# Designing a nanobody against PilT

The target is the twitching motility protein PilT from Bacteroidota.

Target sequence, possibly a single domain: MNGRFLLDTNAVIGLLSGNAALLQLLKGAKWIGISVIVELEFLSFPQLSDSDAKLFAQFKSRVETISLDSTNEDLLQNIVRIRQKSKIKLPDAIIAATAMNENAALVSNDVSFNRIDHLNLLTF

Starting nanobody, numbered sequentially along the chain: EVQLVESGGGLVQAGGSLRLSCAASGSISDLNVMGWYRQAPGKQRVVVASILISGITYYSNSVKGRFTISRDNAKNTVYLQMNSLKPEDTAVYYCWLRQGLWENYWGQGTQVTVSS

Predicted starting complex, target first:
């Protein structure tokens, strides 16, 4: 493991919830990131309170948020390839391609990610 | 300072149900998460379920589908409905509250024992 982790939305919720396995996994991490898709998914929860948005903002200030940028051709090509080769929803394909592009393990309990070649998937 | 008072533990037969309650009092921030941890003898304390102010929930895989967490924000109270209980659910259940990212508070724990 290279100490680089990209979290999906459920991993962020688990971490905010004090999940001990997640805390241990991320202890000593060299880099922690999220896709902007994860930020959008969290902030889009119905009836999200201002307090939960603030809690997320505190978390976000300690990690790197990776944009979806139209000039990042490698990322866009990888998203397209993943979508074409697997039956993965577009948001999940963006998250997976972002992890691969950042040379990071994707931290997720969604086993559908196992269908993606060369993705380093860590469950929690 | 925050105080957490649990209730609702006890002895139950496998397949049965229990409902845990935990009331928080004191200086409680709007930036909080409430939940339940459990600790079986000789094992580490592990998360069971948690819930954010908005009602967003997290469940460990071992309880998903059997346990339901809920909260009453006006009363600063969290509930855990435990259905289809198994002997492996036997543990001391701790109410947990976290303010912000780092400030953790724990209840004294309530014993849940599931007999076969």
């Amino acid at each position: 493991m290279n100490g680089r982790f990209l979290l999906d939305t459920n991993a962020v919720i688990g971490l905010l919830s004090g999940n001990a396995a997640l805390l241990q996994l991320l202890k000593g991490a060299k880099w922690i990131g999220i896709s902007v898709i994860v930020e959008l998914e969290f902030l889009s929860f119905p009836q999200l309170s201002d307090s939960d948005a603030k809690l997320f903002a505190q978390f976000k200030s300690r990690v790197e948020t990776i944009s979806l940028d139209s000039t990042n051709e490698d990322l866009l090509q990888n998203i397209v390839r993943i979508r074409q080769k697997s039956k993965i929803k577009l948001p999940d394909a963006i998250i997976a391609a972002t992890a691969m592009n950042e040379n990071a393990a994707l931290v997720s309990n969604d086993v559908s990610f196992n269908r993606i070649d060369h993705l380093n998937l860590l469950t929690f | 300072e925050v105080q957490l008072v649990e209730s609702g533990g006890g002895l139950v037969q496998a397949g049965g149900s229990l409902r845990l309650s935990c009331a928080a009092s004191g200086s409680i921030s709007d930036l909080n998460v409430m939940g339940w941890y459990r600790q079986a003898p000789g094992k580490q304390r592990v998360v069971v379920a948690s819930i954010l102010i908005s009602g967003i929930t997290y469940y460990s895989n071992s309880v998903k589908g059997r346990f339901t967490i809920s909260r009453d924000n006006a009363k600063n109270t969290v509930y855990l409905q435990m259905n289809s209980l198994k002997p492996e659910d036997t543990a001391v259940y701790y109410c947990w509250l976290r303010q912000g990212l780092w400030e953790n508070y724990w209840g004294q724990g309530t014993q849940v024992t599931v007999s076969s």

All structures and binding outcomes described here are computed predictions, not measurements.

## Where the CDR loops meet the target's helices

The first variant has asparagine in place of the binder's Leu31, in CDR1, and scores below the starting design. Leucine rests against the target's Ser51 and Lys54, whereas asparagine keeps only Ser51. The binder's Tyr37 also loses its hydrogen bond to the backbone of target Ser17.

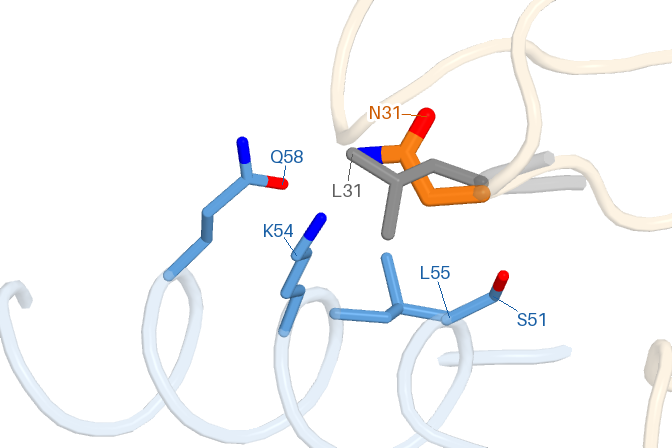
Asparagine (orange) in place of Leu31 (gray), with target Ser51, Lys54, Leu55 and Gln58 in blue. The close-ups each come from a single predicted structure, whose polar contacts are dashed; the discussion ignores those that don't recur across predictions.

Threonine in place of Arg98, in CDR3, ranks far worse. Arginine lies against target Leu16 and hydrogen-bonds to its backbone; with threonine, the binder cannot be placed reliably. A short, neutral side chain may lack the reach or charge this position needs.

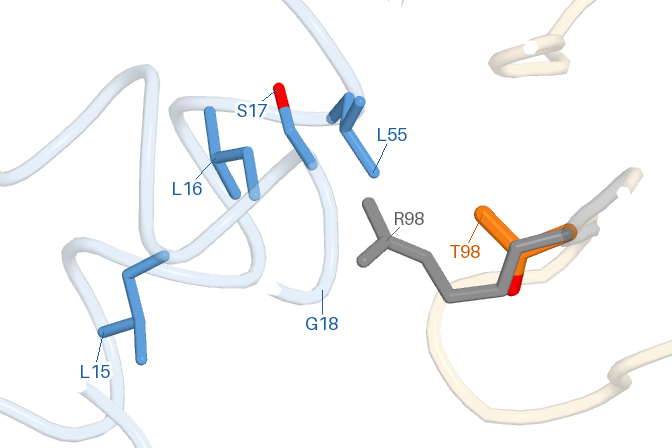
Threonine in place of Arg98, overlaid on the earlier pose near target Leu16, Ser17 and Gly18.

Glycine in place of Leu52, in CDR2, gives a much poorer predicted binder. Leucine contacts the target's Phe42 and Asp52, and without it no dependable complex emerges, probably because hydrophobic bulk is missing. The starting sequence remains the working design.

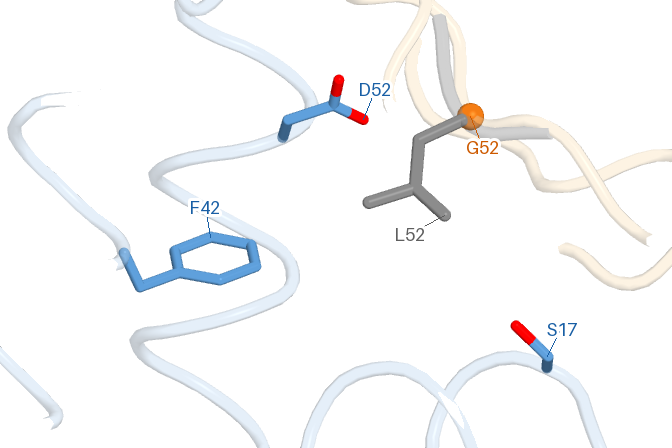
Glycine in place of Leu52, overlaid on the earlier pose beside target Ser17, Phe42 and Asp52.

The next variant combines histidine in place of Leu31 with glycine in place of Trp102, in CDR3, and scores above the working design. Histidine keeps the contacts with target Ser51 and Lys54, while glycine gives up tryptophan's contact with target Arg62. The binder's Asp30 gains a salt bridge to target Lys54, and its Leu52 and Ile53 now reach target Leu55 and Ser51, respectively. Neither mutation can be credited alone, and both are carried forward.

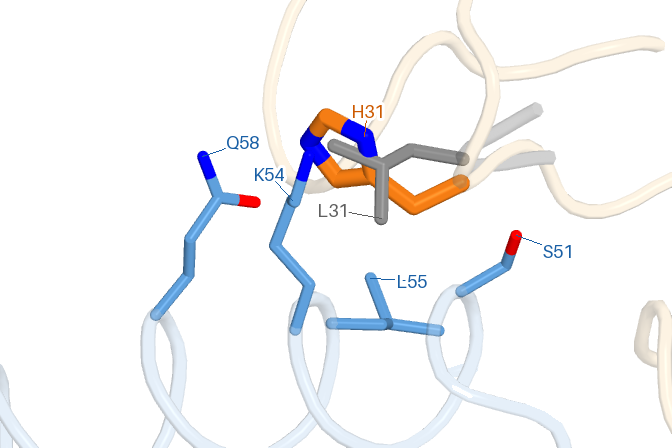
Histidine in place of Leu31, with target Ser51, Lys54, Leu55 and Gln58.

With isoleucine in place of His31 and aspartate in place of Tyr58, in CDR2, the predicted effect is negative. Isoleucine makes no lasting contact. Aspartate preserves the hydrogen bond to target Asn19 but loses tyrosine's packing against target Gly14, Ser17 and Asn19. The binder's Asp30 lets go of target Ser51 and Lys54, although its Asn32 gains a hydrogen bond to that serine. Either mutation could be responsible, and neither is kept.

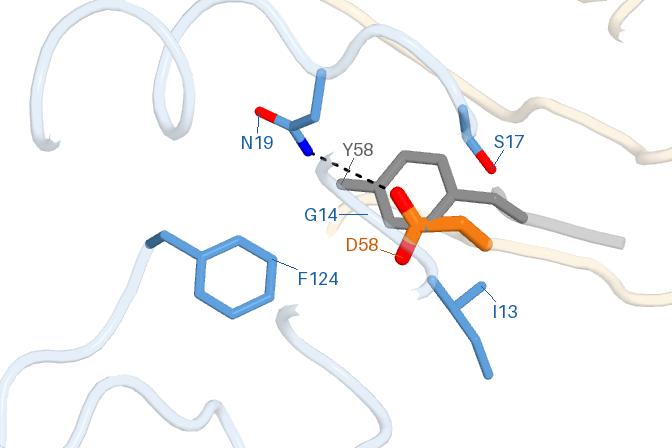
Aspartate in place of Tyr58, with target Gly14, Ser17, Asn19 and Phe124.

Asparagine in place of Asp30, in CDR1, ranks worse. The backbone hydrogen bond to target Ser51 survives, but the salt bridge to target Lys54 disappears. Because the two side chains are nearly the same size, the lost charge is the likely cause.

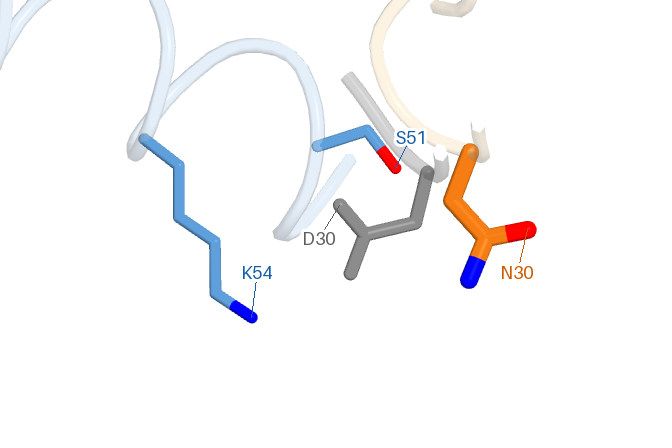
Asparagine in place of Asp30, with target Ser51 and Lys54.

Lysine in place of Arg98 makes a better predicted binder and joins the working design. Lysine only grazes target Leu16, so arginine's hydrogen bond there appears dispensable. The binder's His31 gains a hydrogen bond to target Gln58 and its Tyr58 reaches target Ile13, while its Ser50 loses packing against target Ser17. Taken with the threonine variant, this suggests that length or positive charge matters more here than a particular contact.

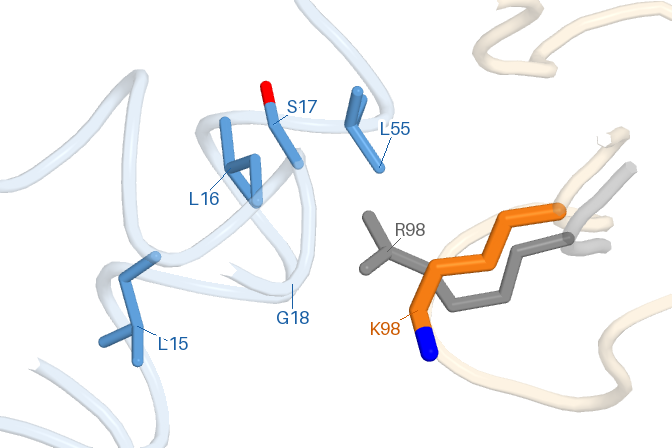
Lysine in place of Arg98, with target Leu16, Ser17, Gly18 and Leu55.

## CDR2 and the surface around target Asp52

Serine in place of Ile53 scores below the working design. It retains the backbone hydrogen bond to target Asp52 and trades packing against target Ser51 for side-chain hydrogen bonds to target Ser49 and Asp52. The binder's Ser54 and Tyr58 lose contact with target Phe45 and Ile13, respectively. New hydrogen bonds must compete with water, and these may not repay the lost packing.

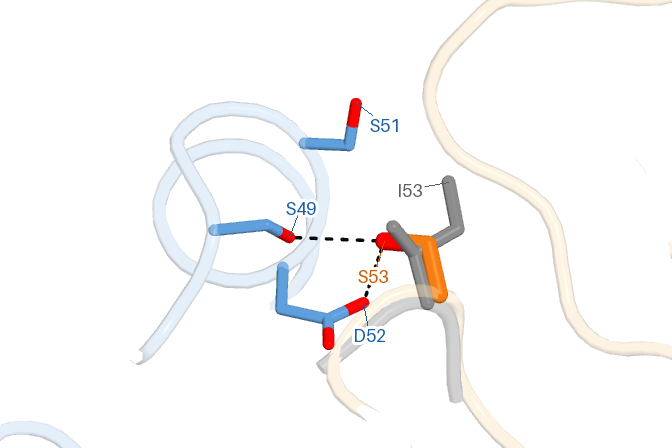
Serine in place of Ile53, with target Ser49, Ser51 and Asp52.

For lysine in place of Leu52, the predicted effect is strongly negative. Leucine sits against the target's Phe42, Asp52 and Leu55, whereas the lysine variant has no trustworthy bound arrangement. Despite the nearby aspartate, this largely hydrophobic site probably resists a buried charge.

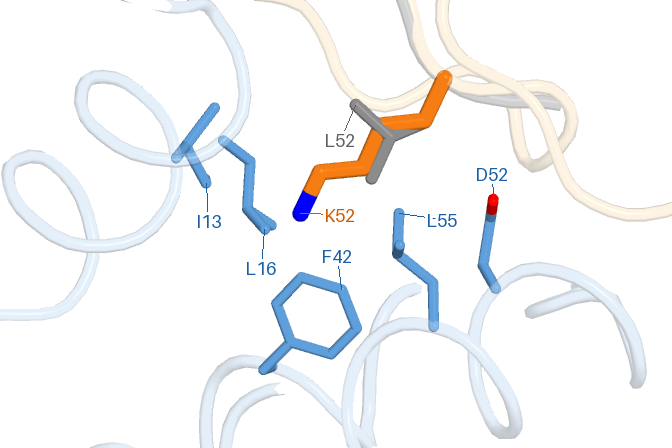
Lysine in place of Leu52, overlaid on the earlier pose among target Ile13, Leu16, Phe42, Asp52 and Leu55.

Phenylalanine in place of Leu52 ranks better and is carried forward. The ring keeps target Asp52 and Leu55 and exchanges target Phe42 for Ile13 and Leu16, while the binder's Tyr58 loses touch with target Phe124. A larger nonpolar side chain seems to fill the site more fully, which also fits the glycine and lysine results.

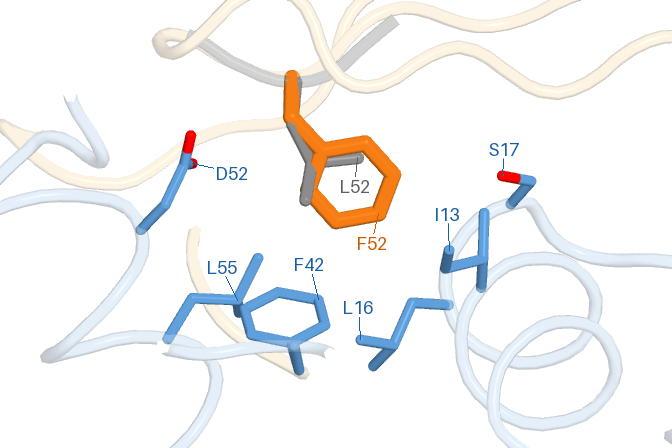
Phenylalanine in place of Leu52, with target Ile13, Leu16, Phe42, Asp52 and Leu55.

A variant with glycine in place of Ser54 and leucine in place of Ile56 scores far below the working design. Serine nestles against target Phe45, Leu48 and Asp52 and hydrogen-bonds to target Ser49 and Asp52; glycine retains only the backbone bond to that aspartate. Leucine touches the same target residues as isoleucine: Ile13, Phe42 and Phe45. The missing serine is therefore the likelier cause, although this variant does not isolate it.

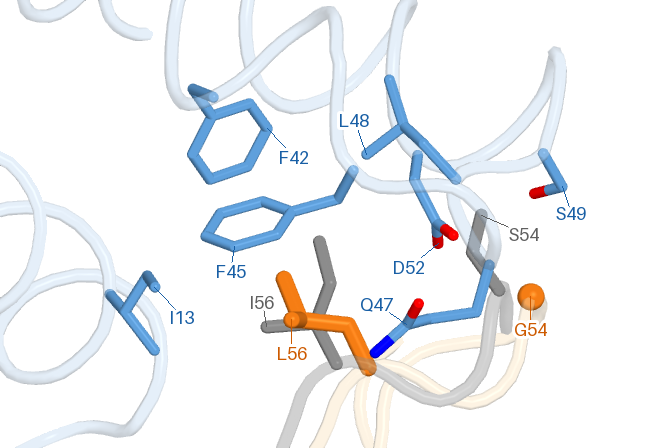
Glycine in place of Ser54 and leucine in place of Ile56, with target Ile13, Phe42, Phe45, Ser49 and Asp52.

## CDR3 and the helix bearing target Arg62

Phenylalanine in place of Gly102 leaves the ranking essentially unchanged. The ring meets target Arg62, where glycine has no stable contact, but the binder's His31 and Leu101 both lose target Leu55. Gain and loss may cancel, and the working design keeps glycine.

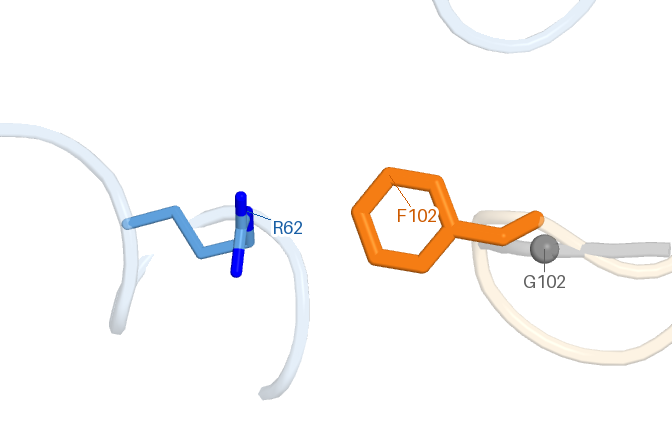
Phenylalanine in place of Gly102, with target Arg62.

Tyrosine in place of Leu101 yields a far poorer predicted binder. Leucine lies along the target's Leu55, Gln58, Phe59 and Arg62, while tyrosine keeps only the polar Gln58 and Arg62. In CDR1, Asp30 loses its salt bridge and His31 its packing against target Lys54 and Leu55. The bulkier, more polar side chain probably fits this helix face badly and disturbs the neighboring loop.

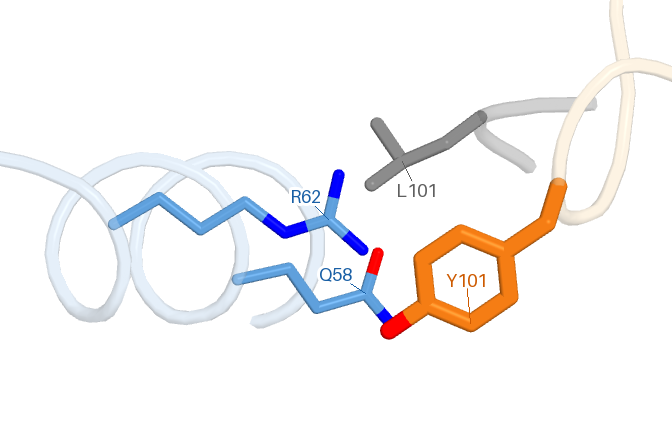
Tyrosine in place of Leu101 beside target Gln58 and Arg62, with the earlier binder overlaid on the new pose.

## CDR2 and CDR3 along target Phe45 to Arg62

Leucine in place of Ile53 ranks worse. The backbone hydrogen bond to target Asp52 remains, but packing against target Ser51 is lost, as it is with serine. The binder's His31 also parts from target Leu55. Since leucine and isoleucine are isomers, side-chain shape appears to matter here.

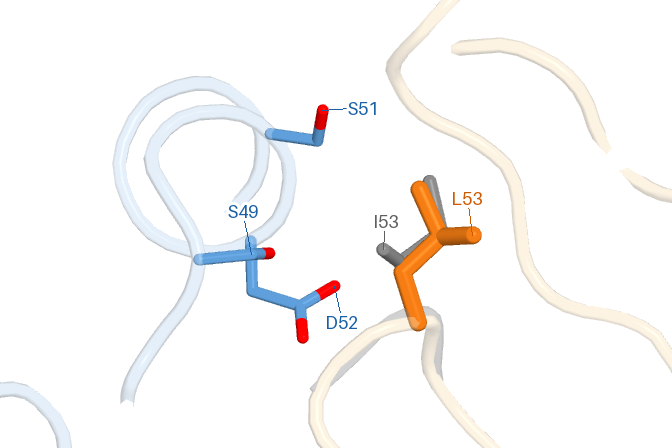
Leucine in place of Ile53, with target Ser49, Ser51 and Asp52.

Aspartate in place of Ser54 has a large negative predicted effect. Serine's hydroxyl bonds to target Ser49 and Asp52, whereas the aspartate variant finds no convincing position on the target. A plausible reason is that its carboxylate cannot donate hydrogen bonds and repels target Asp52.

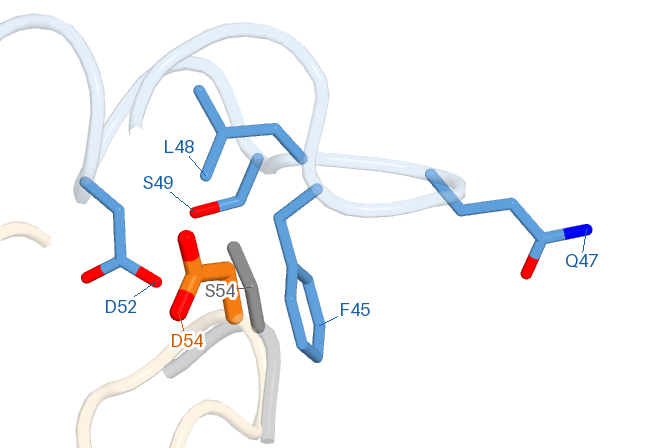
Aspartate in place of Ser54, overlaid on the earlier pose near target Phe45, Leu48, Ser49 and Asp52.

Together, serine in place of Gly55, in CDR2, and aspartate in place of Leu101 score far below the working design. Glycine only brushes target Phe45, and serine makes no persistent contact. Aspartate loses all of leucine's contacts along the target helix, and CDR1 loses its salt bridge to target Lys54 and hydrogen bond to target Gln58. A charge facing target Leu55 and Phe59 is the likelier problem, but the serine may contribute.

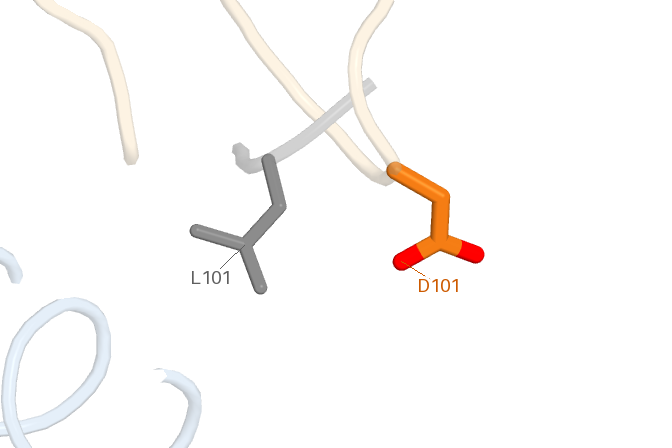
Aspartate in place of Leu101, with the earlier binder overlaid on the new pose and no target residue near enough to draw.

Alanine in place of Gly100, in CDR3, ranks far worse. Glycine merely skims target Leu55 and Gln58, and alanine only the latter, so direct contacts explain little. However, the binder's Asp30 loses its salt bridge, His31 its bond to target Gln58, and Leu101 its contact with target Leu55. Glycine may permit a loop shape that supports these interactions, and it stays.

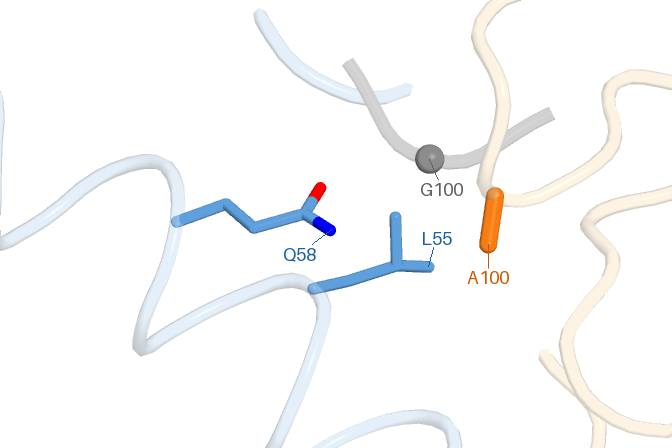
Alanine in place of Gly100, with target Leu55 and Gln58.

## The interface as a whole

The best design has histidine in place of Leu31, phenylalanine in place of Leu52, lysine in place of Arg98 and glycine in place of Trp102. It ranks far better than the starting nanobody, and its interface is predicted with confidence.

Its sequence: EVQLVESGGGLVQAGGSLRLSCAASGSISDHNVMGWYRQAPGKQRVVVASIFISGITYYSNSVKGRFTISRDNAKNTVYLQMNSLKPEDTAVYYCWLKQGLGENYWGQGTQVTVSS

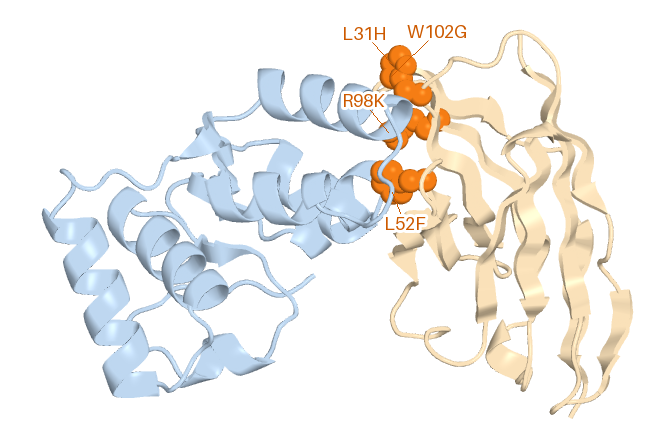
The whole complex, with the target pale blue, the binder pale orange and the side chains that differ from the start as orange spheres.

Against this target, the predictions favor a CDR2 that combines hydrophobic packing with well-placed hydrogen bonds. That means a large nonpolar residue at binder position 52, with phenylalanine the best tried, isoleucine at 53, and serine at 54 facing target Ser49 and Asp52. The binder's Ile56 and Tyr58 extend the packed surface, though neither is tested alone.

In CDR1, they favor aspartate at 30 opposite target Lys54, alongside histidine at 31. In CDR3, they favor a long, positive side chain at 98, glycine at 100 and leucine at 101, while 102 needs no large side chain. They argue against glycine or lysine at 52, a negative charge at 54, threonine at 98, and added bulk at 100 or 101.